The starting design was a nanobody modelled against a dinitrogenase iron-molybdenum cofactor biosynthesis domain-containing protein, with all three CDRs and part of its framework touching the target.

Target sequence: MRIAISCEGKTLESNVDPRFGRCAHLLIVEAEAPDKINLVKVIDNPNVNVGGGAGISTAQLAANENVEAIITGNIGPRAFGVMQQLNIKVYRATGKAIDAIKQLLEGKLEEITIPGPMWKWR

Starting nanobody: QVQLVQSGGGLVQAGGSLRLSCAASVRISSIFLMGWYRQAPGKQRELVADITNFGIIFYADSGKGRFTISRDNAKNTVYLQMNRLKPEDTAVYYCHALYLGSRLTDAWGQGTQVTVSS

Structure prediction before any mutation:
Amino acid sequence: MRIAISCEGKTLESNVDPRFGRCAHLLIVEAEAPDKINLVKVIDNPNVNVGGGAGISTAQLAANENVEAIITGNIGPRAFGVMQQLNIKVYRATGKAIDAIKQLLEGKLEEITIPGPMWKWR
Amino acid sequence: QVQLVQSGGGLVQAGGSLRLSCAASVRISSIFLMGWYRQAPGKQRELVADITNFGIIFYADSGKGRFTISRDNAKNTVYLQMNRLKPEDTAVYYCHALYLGSRLTDAWGQGTQVTVSS
């Protein structure tokens, strides 16, 4: 299972970022089991400080990593709508990325089905 | 690949109006999102407005209340109506589309100059 995680840092010990579009880093992980988790790419998010469209631009980055799922604190409605059209599921998490990935594999994470308001995720 | 053909733009006095057009080479209902960016000299390209194929519209603060984005599916065209133009709206305006080819892909128009004189 290939997963993109919004992260505040560059390692799986880092916390999940509460923001998707302007997250500090996007971590790309291949995870088959709680003891078979491999960090395959760290993307320094170029969209942290853009003047607008960060959610769409970050969604493009994540989608083009061929991920099946996204883990993030929140996501805006435009980015969420793109993910829905691509059948990429979005899960809400807080705390360490490694713990969030294990919870996803165990079926314990909340799937986001109603995105946040647009004015928070410009 | 999706081709975007821009039209409109030009020189206008402050307080005036312009309408930018962007025609796509495919049905715009199949394009996830279309919109407009602008770039003034010495500045980064910035989003002005966009519209998704599922009906969500976003306006950046710089043009909110003055600019209106719309689409005409029959003409495969997205419009940006710009009213009450100010000199700070002077920029090259770029049409943008996000579409699914072999991967999620951008297309950009060639840009059109908008110049607002005082």

Residues are numbered sequentially along each chain, not by an antibody scheme. In CDR1, F32 lay against target V82, Q85 and L86, and L33 against target I56. CDR2 surrounded target R78, which formed a salt bridge with binder D50. CDR3 ran along the target helix bearing Q60 and N64.

All structures and binding outcomes here came from computation, and none was measured. Each candidate was made by substitution in the best nanobody so far, called the template, and compared with it.

## Candidate 1

F54A, F58Y and S102G together were predicted to improve binding. In CDR2, A54 gave up the phenylalanine's packing on target G81 and Q85, while Y58 kept target R78 and M118 but lost R122. Position 102 in CDR3 had no steady contact before or after. Framework L47 gained a backbone hydrogen bond to target G51, which may have helped, though no single substitution could be credited. All three entered the template.

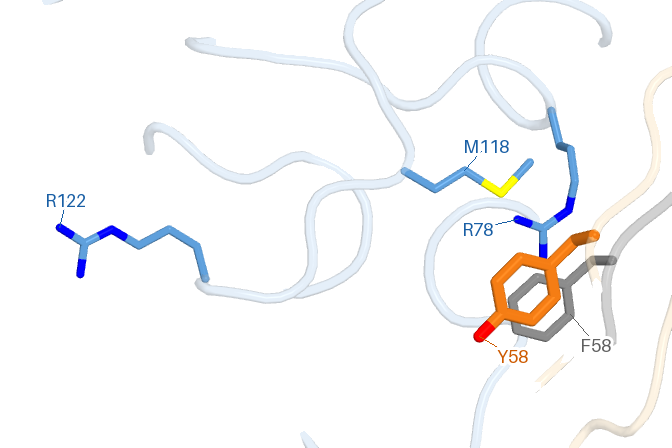
F58Y beside target R78, M118 and R122, with the old side chain gray, the new one orange and target residues blue. The close-ups each come from a single predicted structure, whose polar contacts are dashed; the description keeps to bonds found in a majority of the models.

## Candidate 2

With F32W and R103L, the design ranked far worse. F32 had packed on target V82, Q85 and L86, and R103 in CDR3 on target N64. No reliable pose emerged for the variant. Tryptophan may have been too bulky, but the two effects could not be separated.

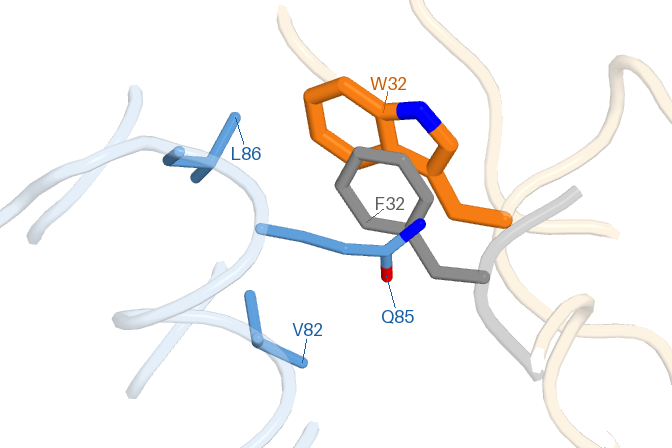
F32W near target V82, Q85 and L86.

## Candidate 3

The pair A54W and Y58W ranked better. Where alanine had made no steady contact, W54 covered target G81, V82 and Q85. W58 added target G52 to R78 and M118. Broad rings can lie flat against glycines and along arginine side chains, which plausibly outweighed the loss of the binder's L47 hydrogen bond and D50 packing. Both tryptophans were carried forward.

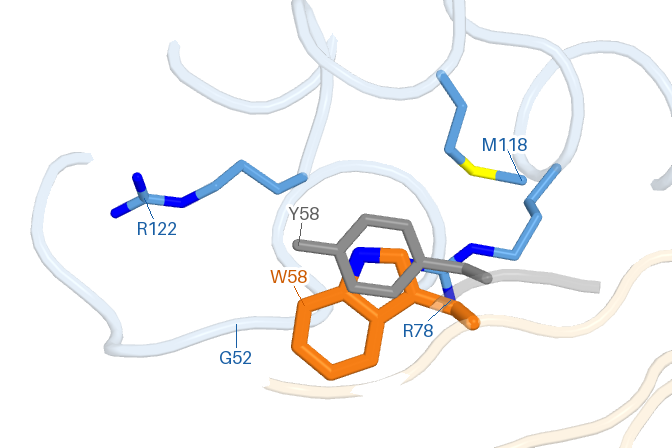
Y58W among target G52, R78, M118 and R122.

## Candidate 4

D50S, I56V and L104F were predicted to impair binding severely. In the template, D50 paired with target R78, and binder I56 packed on target P77 and R78. L104 in CDR3 touched target Q60 and L86, with its backbone hydrogen-bonded to Q60 and N64. Serine removed a charge, valine shortened a side chain and phenylalanine added bulk. Without a dependable pose, the cause remained open.

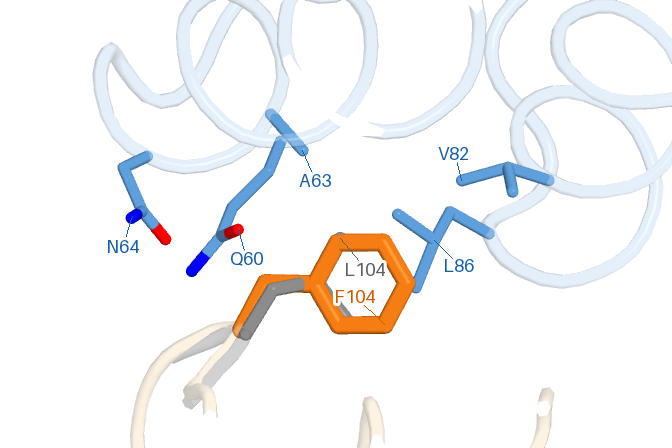
L104F near target Q60, A63, N64, V82 and L86.

## Candidate 5

Combining F32L with W54V ranked lower. L32 still reached target Q85 and L86 but not V82, and V54 lost the tryptophan's contacts. Replacing both rings with smaller side chains left this target helix less covered, a likely reason for the decline.

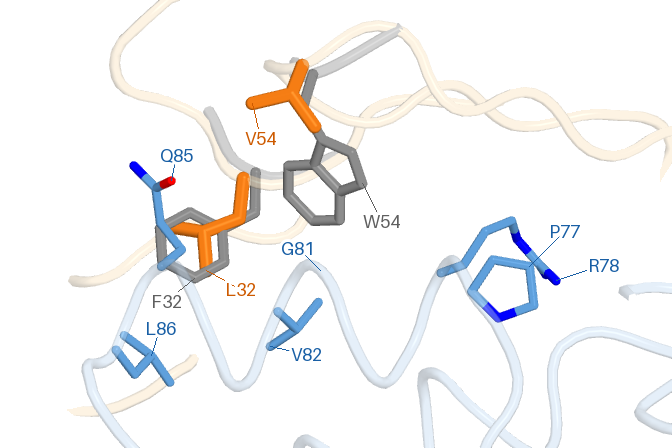
F32L and W54V along target R78, G81, V82, Q85 and L86.

## Candidate 6

L104N alone ranked far lower. The model could no longer place the nanobody with confidence. Asparagine is close to leucine in size and could in principle make the same backbone hydrogen bonds, so the nonpolar side chain beside target Q60 and L86 probably mattered.

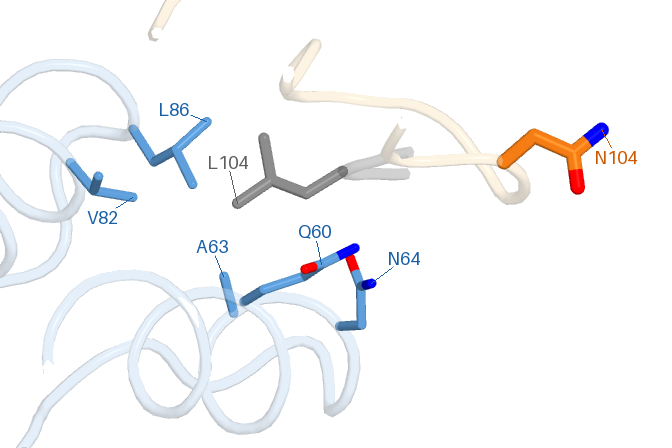
L104N laid onto the template's pose, near target Q60, N64 and L86.

## Candidate 7

L104K was predicted to impair binding greatly. Again, no trustworthy pose resulted. Lysine has a hydrocarbon stem, but it is unbranched and ends in a charge, and it apparently could not stand in for leucine against target Q60 and L86.

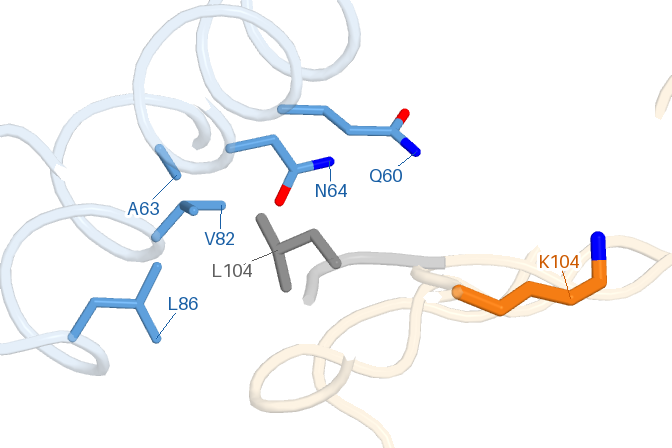
L104K superimposed on the template's pose, beside target Q60, N64 and L86.

## Candidate 8

The CDR1 substitution L33W ranked worse. Tryptophan packed on target I56 as leucine had, but its surroundings changed. Binder F32 lost target V82, and binder T52 and I56 lost target R78. Binder Q44 and L47 gained hydrogen bonds to the target loop at N49 and G51, and D50 regained packing on target R78, yet these did not compensate. The larger ring may have nudged its neighbors out of place.

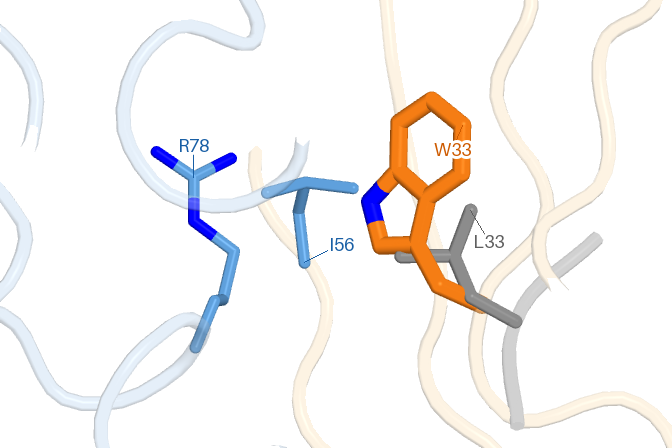
L33W with target I56 and R78.

## Candidate 9

W54L, T105S and D106L left the ranking about the same. L54 retained only target Q85. In CDR3, position 105 merely grazed target Q60 as either residue, and L106 traded a hydrogen bond to Q60 for packing. Binder D50 regained packing on target R78, while L104 lost target L86. Gains and losses may have cancelled, and the template was kept.

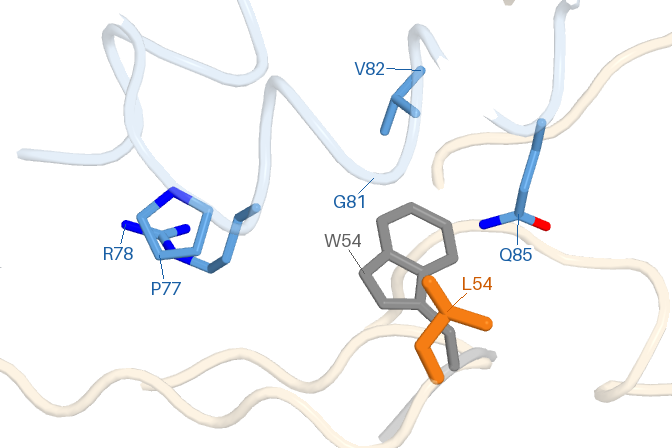
W54L beside target G81, V82 and Q85.

## Candidate 10

R103K made little difference to predicted binding. Lysine rested on target N64 as arginine had, suggesting that either long, basic side chain served here. The template retained arginine.

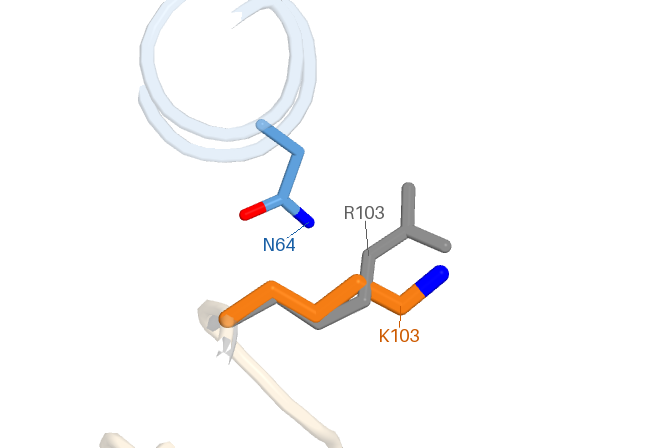
R103K next to target N64.

## Candidate 11

With F32A, the design ranked much lower. Alanine only brushed target V82 and Q85 and no longer reached L86, and binder L47 lost its packing on target G52. This lone substitution suggested that the phenyl ring, covering a largely nonpolar patch, helped seat the whole nanobody.

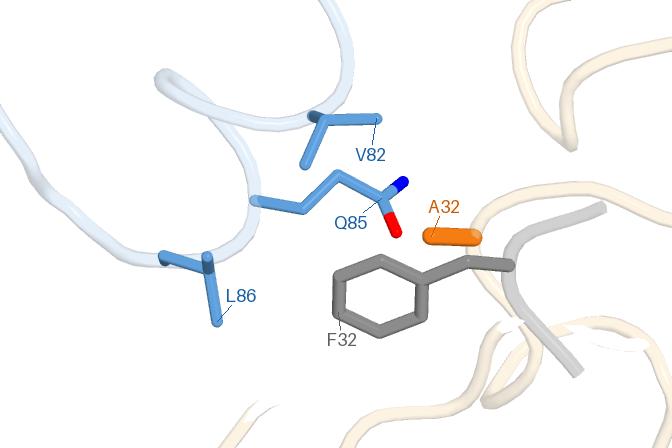
F32A facing target V82, Q85 and L86.

## Candidate 12

T52R in CDR2 was predicted to impair binding sharply. Threonine had packed on target R78, whereas the variant had no convincing pose. A long, positive side chain beside the target's own arginine could have caused crowding, repulsion or both.

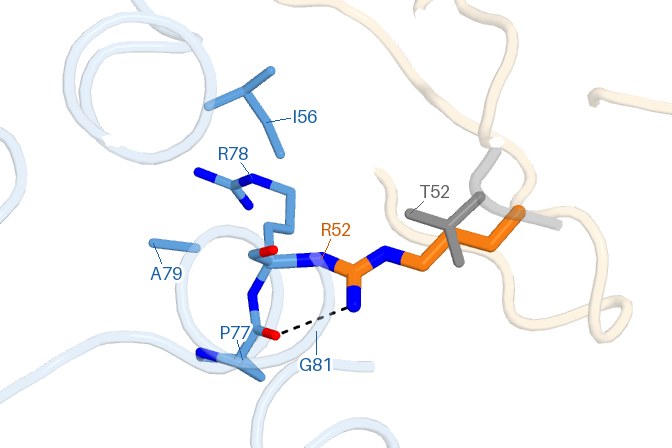
T52R near target I56, P77, R78, A79 and G81.

## Candidate 13

F32S with L104P ranked far worse. No reliable pose was found. Serine removed the ring that had covered target V82, Q85 and L86. Proline, which lacks an amide hydrogen and restricts the backbone, may have disturbed the hydrogen bonds to target Q60 and N64. Either change might have sufficed.

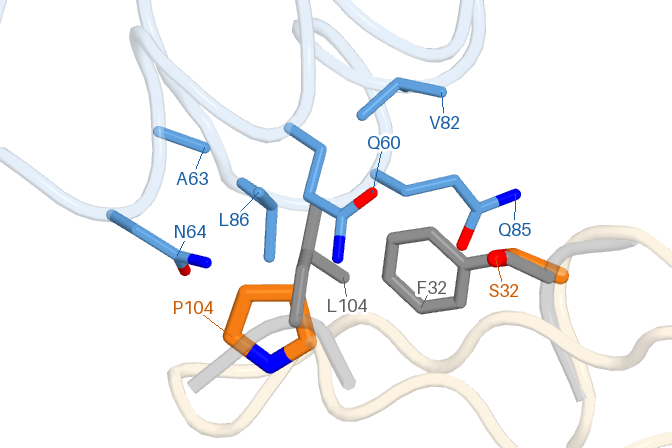
L104P and F32S laid onto the template's pose, near target Q60, N64, V82, Q85 and L86.

## Candidate 14

Together, L33F, R103Q and L104F ranked far lower. The original residues had touched target I56, N64, Q60 and L86, and the variant's placement was too uncertain to interpret. L104F also appeared in candidate 4, which made its bulk a suspect, but it was never tried alone.

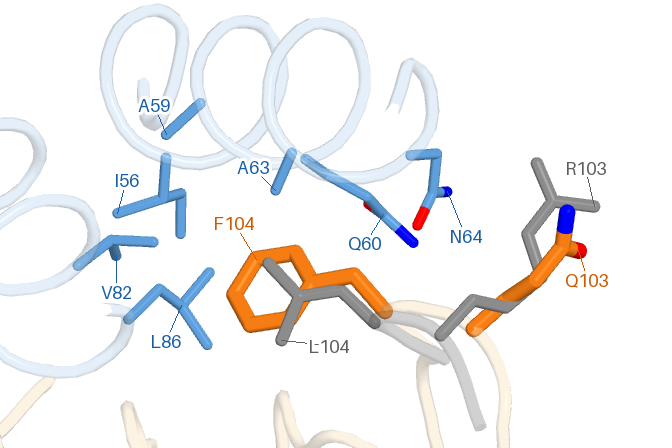
L104F and R103Q near target Q60, A63, N64 and L86.

## Candidate 15

D106Q was predicted to improve binding. Aspartate had made a hydrogen bond to target Q60. Glutamine kept that bond, packed on Q60 and also hydrogen-bonded to target S57, probably because it is longer and its amide can both donate and accept. Framework Q44 gained contacts with target N49, V50 and G51, while binder L98 and L104 lost packing on target Q60 and L86, respectively. Q106 joined the template.

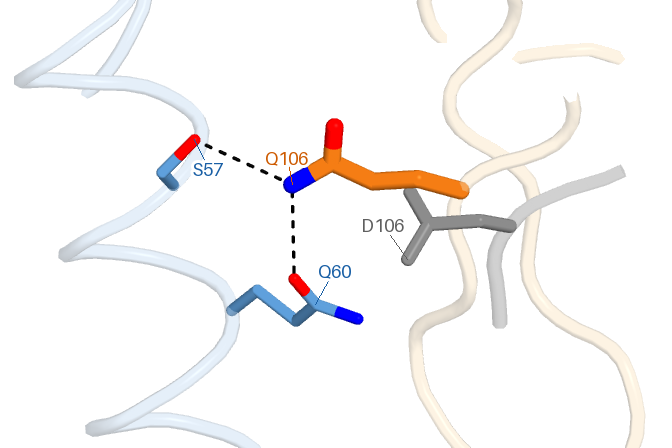
D106Q with target S57 and Q60.

## Candidate 16

L33I, D50S and I56F ranked much worse. I33 still packed on target I56, but S50 lost the salt bridge and hardly reached target R78. F56 kept target P77 and R78 while losing M118, and binder Q44 and L47 lost contacts with target V50 and G51. The missing salt bridge was a plausible cause, though D50S was never isolated.

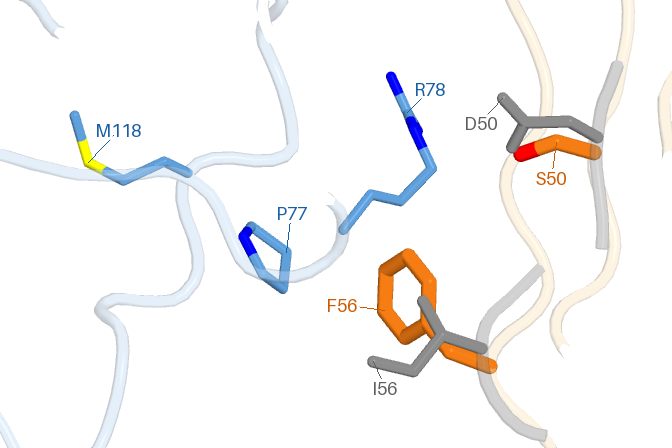
I56F and D50S around target P77, R78 and M118.

## The final design

Candidate 15 was the best overall. It differed from the start by F54W, F58W, S102G and D106Q, ranked far higher and had a confidently predicted interface.

Final nanobody: QVQLVQSGGGLVQAGGSLRLSCAASVRISSIFLMGWYRQAPGKQRELVADITNWGIIWYADSGKGRFTISRDNAKNTVYLQMNRLKPEDTAVYYCHALYLGGRLTQAWGQGTQVTVSS

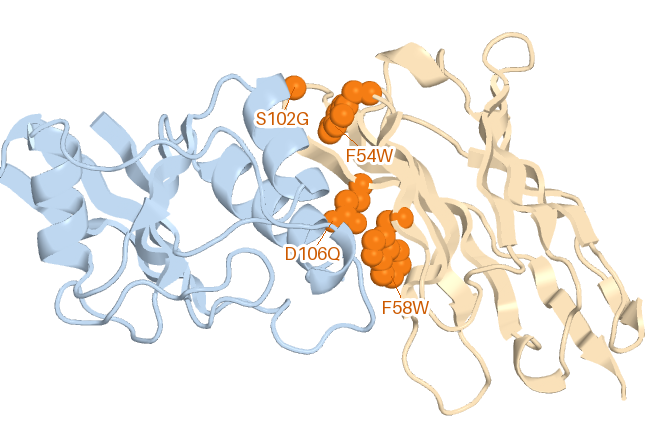
The final complex, with the target pale blue, the binder pale orange and side chains that differ from the start as orange spheres.

## What the target wants

The predictions favored phenylalanine at binder position 32, over target V82, Q85 and L86, and leucine at 104, whose backbone bonded to target Q60 and N64. Around target R78, they favored keeping acidic D50, small T52 and nonpolar I56 on the binder. Tryptophans at 54 and 58 were favored as a pair, although position 54 seemed fairly tolerant. Glutamine at 106 suited target S57 and Q60, and position 103 accepted arginine or lysine.

The clearest changes to avoid, each predicted to impair binding on its own, were alanine at 32, tryptophan at 33, arginine at 52, and asparagine or lysine at 104. Serine at 50 and phenylalanine or proline at 104 also warranted caution, though they were seen only in combinations.